A binder for this helical site has to cover exposed aromatic rings while accommodating the charged side chains beside them. Burying the rings is favorable, but burying a charge without a partner is costly. The target is a DUF982 domain-containing protein from unclassified Chelativorans, and the binder is a 76-residue helical minibinder.

Target sequence: MNEEQSVQSCFETPVRVAARPGKVREIASPQQAFDFLRTCPVQEGPIYESALEACFTATYDDTAVEDAWRGLKAFAKAHGFLA

Starting binder: MSEIEIIIELLEKLLKIIEEFEAGEPTPESEEEFLKYAKEAHKLIKKQPEEDRKILKEILMELMADFFRLLRERNN

The two are predicted to dock like this:
């Protein structure tokens, strides 16, 4: 197991999302979160912008990983995407 | 050189690296350089007035999205 390697570039707890019916995705990293947000059916609003900014930052700055995780979860919860 | 001019240079460097990926010639250093320049560009963009910040950030995010797409395509 390489969990310690993953912690520096990955979420401790993946976020499960279903933006499409029957299609559950497990978002385990800021890079995956950024990709999800850029291809998601909802791409507007202050919660979206905050989540996108945090996830983008976390792709190159490990100190932002917790903010990215929280932002992604808040966005997904607000739009009913949490699985 | 002004911060805007530095940001533009960084964005141009990012675009050149994307062109390397599209041509099939990237190196491991290309990935590291891209993220380094993107980090520097983002830090400077955040210091700009809101109007400039909005435009420059969208350009940077489009470049980053293209970069991650190209990485996915090469790793498939």
């Amino acid at each position: 197991m390489n969990e310690e390697q993953s912690v520096q570039s990955c979420f401790e707890t993946p976020v499960r999302v279903a933006a499409r019916p029957g299609k559950v995705r497990e978002i385990a990293s800021p890079q995956q979160a950024f990709d999800f947000l850029r291809t998601c059916p909802v791409q507007e609003g202050p919660i979206y912008e905050s989540a996108l900014e945090a996830c983008f930052t976390a792709t190159y700055d490990d100190t932002a990983v917790e903010d990215a995780w929280r932002g992604l979860k808040a966005f997904a919860k607000a739009h009913g995407f949490l699985a | 050189m002004s911060e805007i001019e530095i940001i533009i240079e960084l964005l141009e460097k990012l675009l050149k690296i994307i062109e390397e990926f599209e041509a099939g010639e990237p190196t491991p250093e290309s990935e590291e350089e891209f993220l380094k320049y993107a980090k520097e560009a983002h830090k400077l963009i955040k210091k700009q007035p809101e109007e400039d910040r909005k435009i420059l950030k969208e350009i940077l995010m489009e470049l980053m999205a293209d970069f991650f797409r190209l990485l996915r395509e090469r790793n498939n």

All structures and binding outcomes here come from computation, not measurement.

The target presents the rings of Phe34, Phe56 and Tyr60 alongside charged Arg38 and Glu53. The binder meets them with helices 2 and 3. Each round mutates the best design so far and is compared with it.

## Round 1: E62W

The binder's Glu62, on helix 3, only grazes the target's Arg38. With E62W, predicted affinity falls, and glutamate stays. The complex cannot be modelled reliably, so contacts offer no explanation.

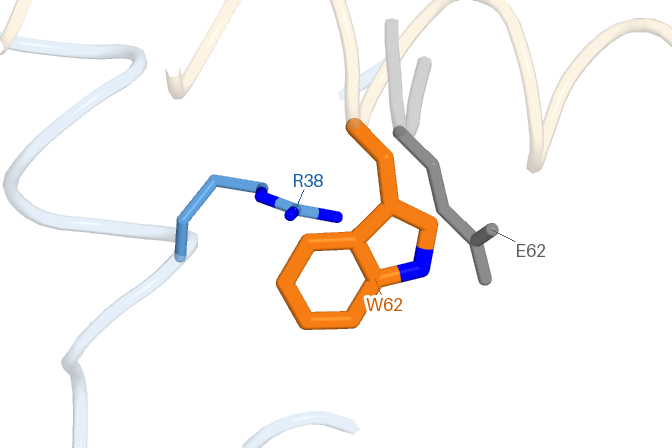
E62W near Arg38, with the old side chain gray, the new one orange and target residues blue. Throughout, dashed lines are the polar contacts of just the one model drawn; the description keeps to bonds found in a majority of the models.

## Round 2: E58I + E62Q

Both mutations remove acids from helix 3: Glu58 forms a salt bridge with the target's Arg38, which Glu62 brushes. Predicted affinity rises sharply, and both are carried forward. Ile58 has no lasting target contact, Gln62 hydrogen-bonds to Arg38, and the binder's Met61 gains packing on the target's Phe34. A neutral partner for the arginine and better packing nearby may outweigh the lost salt bridge, though neither mutation can be credited alone.

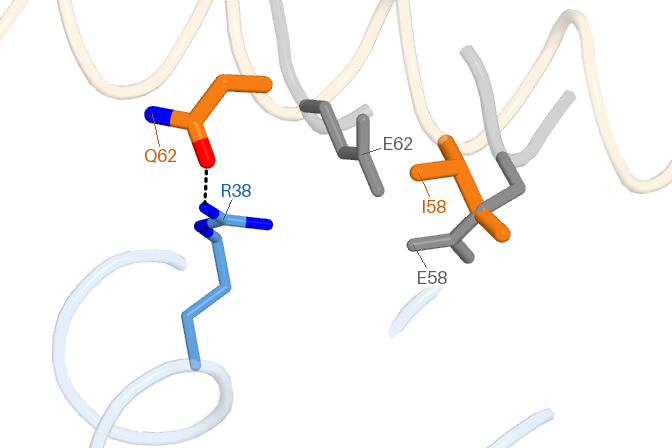
E58I + E62Q beside the target's Arg38.

## Round 3: L35Y + H42Q

On helix 2, Leu35 lightly touches the target's Thr59 and Tyr60, while His42 hydrogen-bonds to Glu53 and Tyr60 and packs against Phe56 and Tyr60. The variant is predicted to bind far worse and is dropped. No reliable pose emerges. Glutamine may be unable to combine hydrogen bonding with ring packing as histidine does, but the larger Tyr35 could also be responsible.

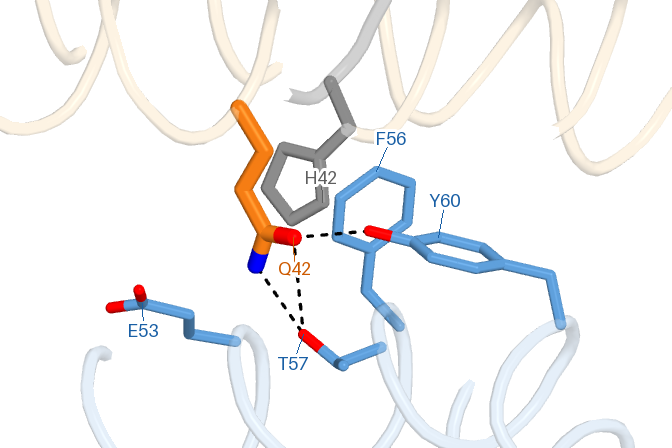
H42Q with the target's Glu53, Phe56, Thr57 and Tyr60.

## Round 4: M64L

Met64, on helix 3, lies against the target's Phe34 and Phe56. M64L brings a large fall in predicted affinity and is not kept. Leu64 retains only Phe56, and the binder shifts. Its Glu31, Leu35 and Ala38 gain contacts, but Leu60 leaves Phe56 and Met61 leaves both rings. Leucine's shorter, branched chain probably cannot span the rings as flexible methionine does.

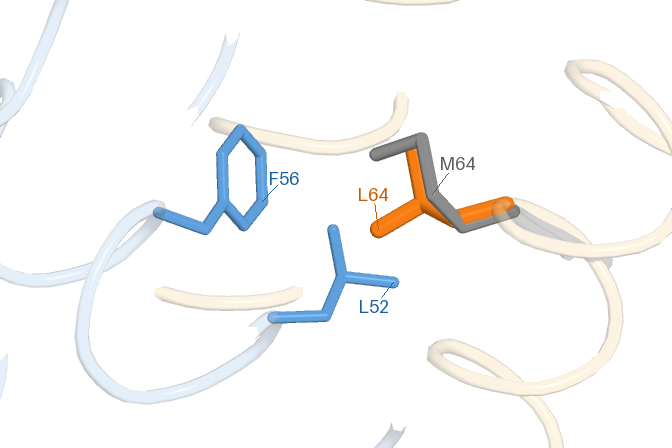
M64L with the target's Leu52 and Phe56, the old binder laid onto the new pose.

## Round 5: Q48L

Gln48 sits in a binder loop and makes no persistent contact with the target. Q48L is predicted to bind better and joins the best design so far. Leucine makes no such contact either, so the interface does not explain the gain.

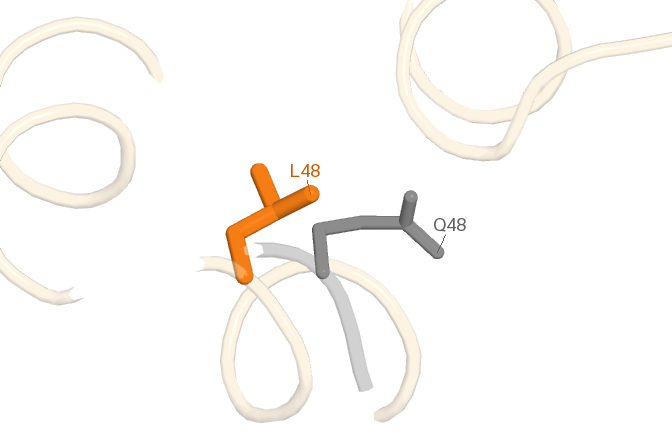
Q48L, with no target residue close enough to draw.

## Round 6: M64L

M64L now enters the design carrying Leu48, where Met64 still spans the target's Phe34 and Phe56. Predicted affinity falls, so methionine remains. Leu64 reaches Leu52 and Phe56 but not Phe34. The binder slides, gaining the same contacts as in round 4 while losing those of Leu60 with Phe56, Met61 with Phe34 and Gln62 with Arg38. Side-chain shape again seems to matter.

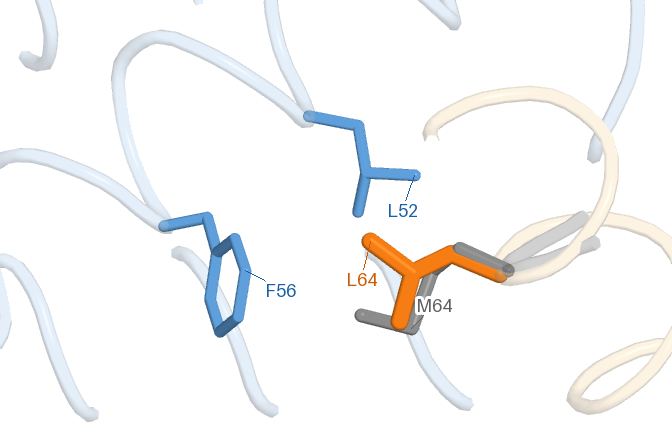
M64L with the target's Leu52 and Phe56, the old binder superposed on the new pose.

## Round 7: M61F + M64L

Both helix 3 methionines touch the target's Phe34 and Phe56, and Met61 also touches Leu52. With M61F + M64L, predicted binding is much worse, and the pair is discarded. In a different pose, Phe61 meets Leu52, Glu53 and Phe56, while Leu64 meets only Phe56. Neither covers Phe34. Since M64L is unfavorable by itself, the effect of Phe61 remains uncertain.

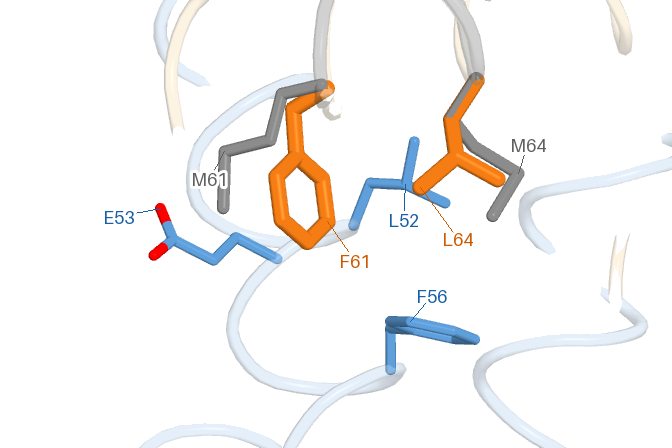
M61F + M64L with the target's Leu52, Glu53 and Phe56, the old binder laid onto the new pose.

## Round 8: A65S

In the best design so far, Ala65 on helix 3 rests against the target's Arg38. A65S lowers predicted affinity and is set aside. Serine keeps that contact, and the binder's His42 gains packing on Glu53, so the contacts do not explain the loss. Serine's weaker helix preference or a partly buried hydroxyl could contribute.

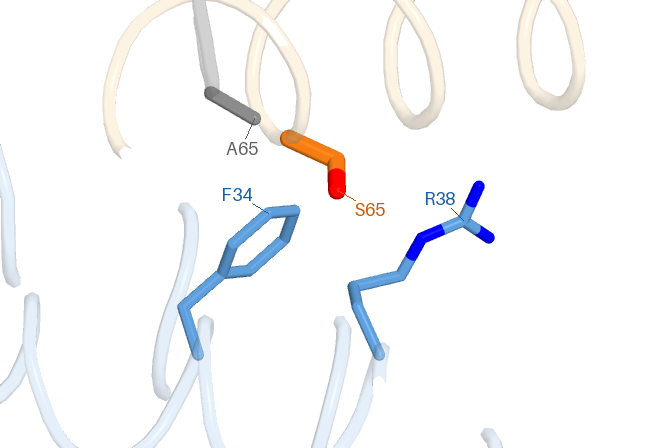
A65S with the target's Phe34 and Arg38.

## Round 9: M64I

M64I places isoleucine where Met64 bridges the target's Phe34 and Phe56. Predicted affinity falls steeply, and Met64 stays. The binder docks differently, with Ile64 touching only Phe56. Both branched replacements miss Phe34, suggesting that hydrophobicity without reach is insufficient here.

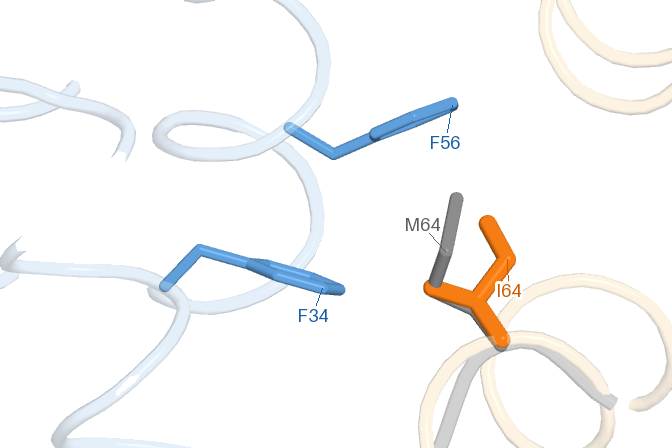
M64I with the target's Phe34 and Phe56, the old binder laid onto the new pose.

## Round 10: F21V + F68I

Phe21, on helix 1, has no regular target contact, whereas Phe68, on helix 3, packs against the target's Gln31, Phe34 and Thr59. The pair is predicted to bind better and is carried forward. Val21 also lacks a regular contact. Ile68 keeps Gln31 and Phe34, and the binder's Met64 takes over Thr59. The smaller residue may let helix 3 settle more snugly, although an indirect effect of Val21 is possible.

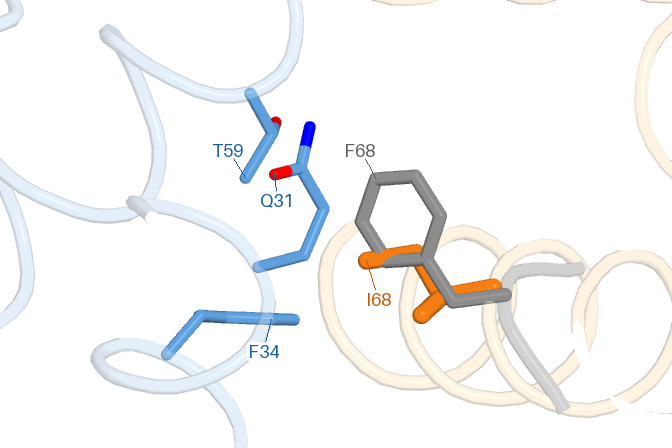
F68I with the target's Gln31, Phe34 and Thr59.

## Round 11: L60K + Q62L

On helix 3, Leu60 packs against the target's Phe56, and Gln62 hydrogen-bonds to Arg38. Predicted affinity falls with L60K + Q62L, and neither is retained. The pose changes: Lys60 forms a salt bridge with the target's Glu53, and Leu62 merely skims Glu49. The new charge pair apparently does not repay the lost packing and hydrogen bond.

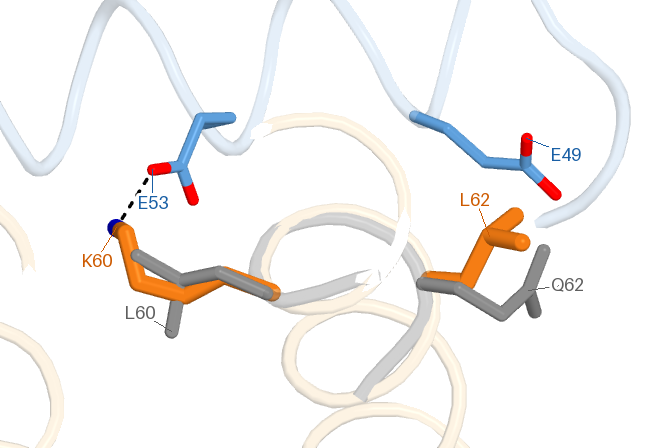
L60K + Q62L with the target's Glu49 and Glu53, the old binder laid onto the new pose.

## Round 12: M64L + I68F

Met64 now touches the target's Phe34, Phe56 and Thr59, while Ile68 touches Gln31 and Phe34. This combination is predicted to bind far worse and is dropped. The binder shifts, leaving Leu64 on Phe56 and Phe68 on Arg38. Despite new contacts from His42 and Lys57, the binder's Leu60 loses Phe56, Met61 loses Phe34 and Gln62 loses its hydrogen bond. Those losses repeat round 6, so M64L may account for much of the fall.

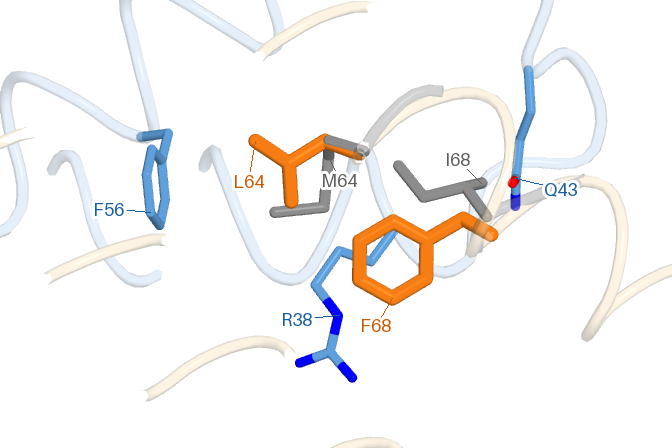
M64L + I68F with the target's Arg38, Gln43 and Phe56, the old binder laid onto the new pose.

## Round 13: A65S

A65S is made in the design carrying Val21 and Ile68, with Ala65 still against the target's Arg38. Predicted affinity falls heavily, and alanine stays. No dependable pose is found, so it is unclear why serine costs more here than in round 8.

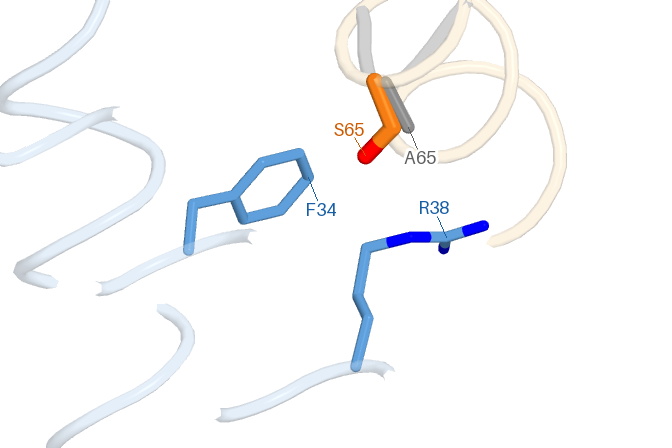
A65S with the target's Phe34 and Arg38, the variant laid onto the earlier design's pose.

## Round 14: A65Y

A65Y swaps the methyl group touching the target's Arg38 for a large ring. The result is far worse predicted binding, and the mutation is not kept. In a shifted pose, Tyr65 hydrogen-bonds to the backbone of the target's Glu49 and packs against Glu49 and Leu52. Other contacts form, but the binder's Leu35 loses Tyr60, His42 loses its hydrogen bond to Glu53 and Leu60 loses Phe56. Together with the serine results, this suggests a position suited to something both small and nonpolar.

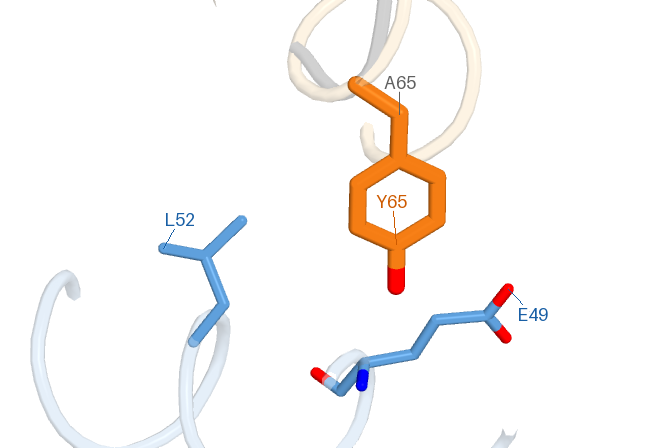
A65Y with the target's Glu49 and Leu52, the old binder laid onto the new pose.

## Round 15: K39D

Lys39, on helix 2, lies against the target's Tyr60. K39D sharply reduces predicted affinity, so lysine remains. Without a credible pose the cause is uncertain, but short, negative aspartate probably cannot replace lysine's long hydrocarbon stem against the ring.

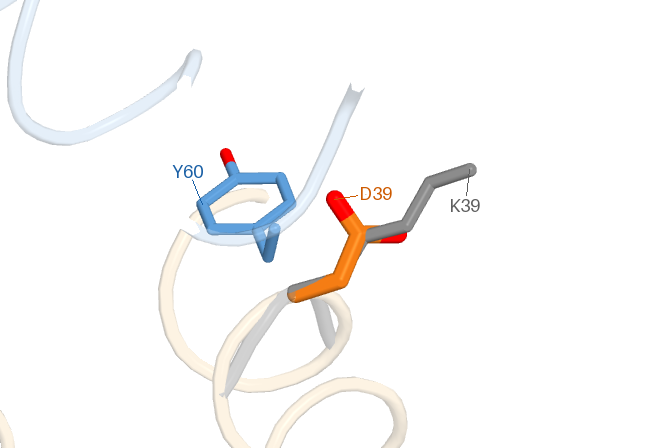
K39D with the target's Tyr60, the variant laid onto the earlier design's pose.

## Round 16: H42Y + L60M

His42 hydrogen-bonds to the target's Glu53 and Tyr60 and packs against Phe56 and Tyr60, while Leu60 also touches Phe56. The double mutant is predicted to bind much worse and is discarded. Tyr42 packs against Glu53 and Phe56 without histidine's hydrogen bonds, Met60 has no stable contact, and the binder's Ile68 leaves Phe34. As in round 3, histidine's combined polar and packing roles look hard to replace, but the second mutation prevents a firm attribution.

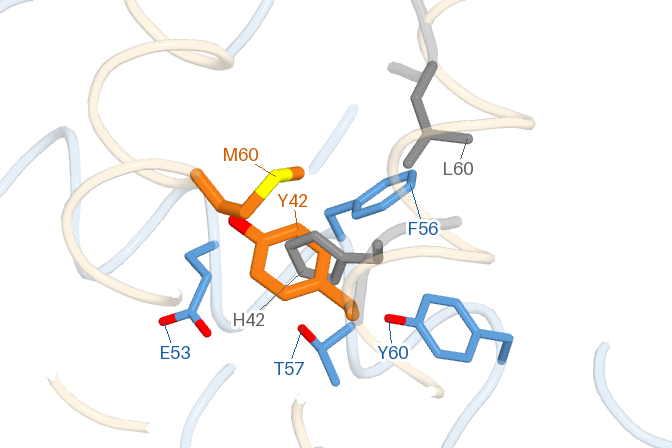
H42Y + L60M with the target's Glu53, Phe56, Thr57 and Tyr60.

## What this target wants

The best design overall comes from round 10 and carries F21V + Q48L + E58I + E62Q + F68I. It is predicted to bind far better than the start, with a confidently modelled interface.

Final binder: MSEIEIIIELLEKLLKIIEEVEAGEPTPESEEEFLKYAKEAHKLIKKLPEEDRKILKIILMQLMADFIRLLRERNN

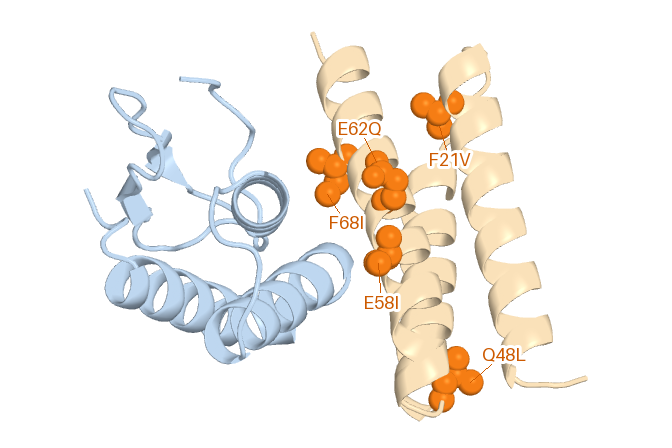
The final complex, with the target pale blue, the binder pale orange and side chains that differ from the start as orange spheres.

The predictions favor a hydrophobic face on binder helix 3, with Leu60, Met61, Met64 and Ile68 together covering the target's Phe34 and Phe56. The clearest preference is for long, unbranched methionine at position 64. Beside the target's Arg38, they favor small, nonpolar Ala65 and a neutral hydrogen-bonding Gln62, the latter introduced together with Ile58.

On helix 2, they favor Leu35 and long-chained Lys39 against the target's Tyr60, with His42 linking Tyr60, Phe56 and Glu53. The binder's Lys46 and Lys57 supply positive partners for Glu53, though neither was varied.

The predictions argue against leucine or isoleucine at 64, serine or tyrosine at 65, tryptophan at 62 and aspartate at 39. They also discourage replacing His42 or Leu60, on the evidence of paired mutations. New contacts are not favored when they come at the cost of shifting the binder and loosening its packing on the target's aromatic rings.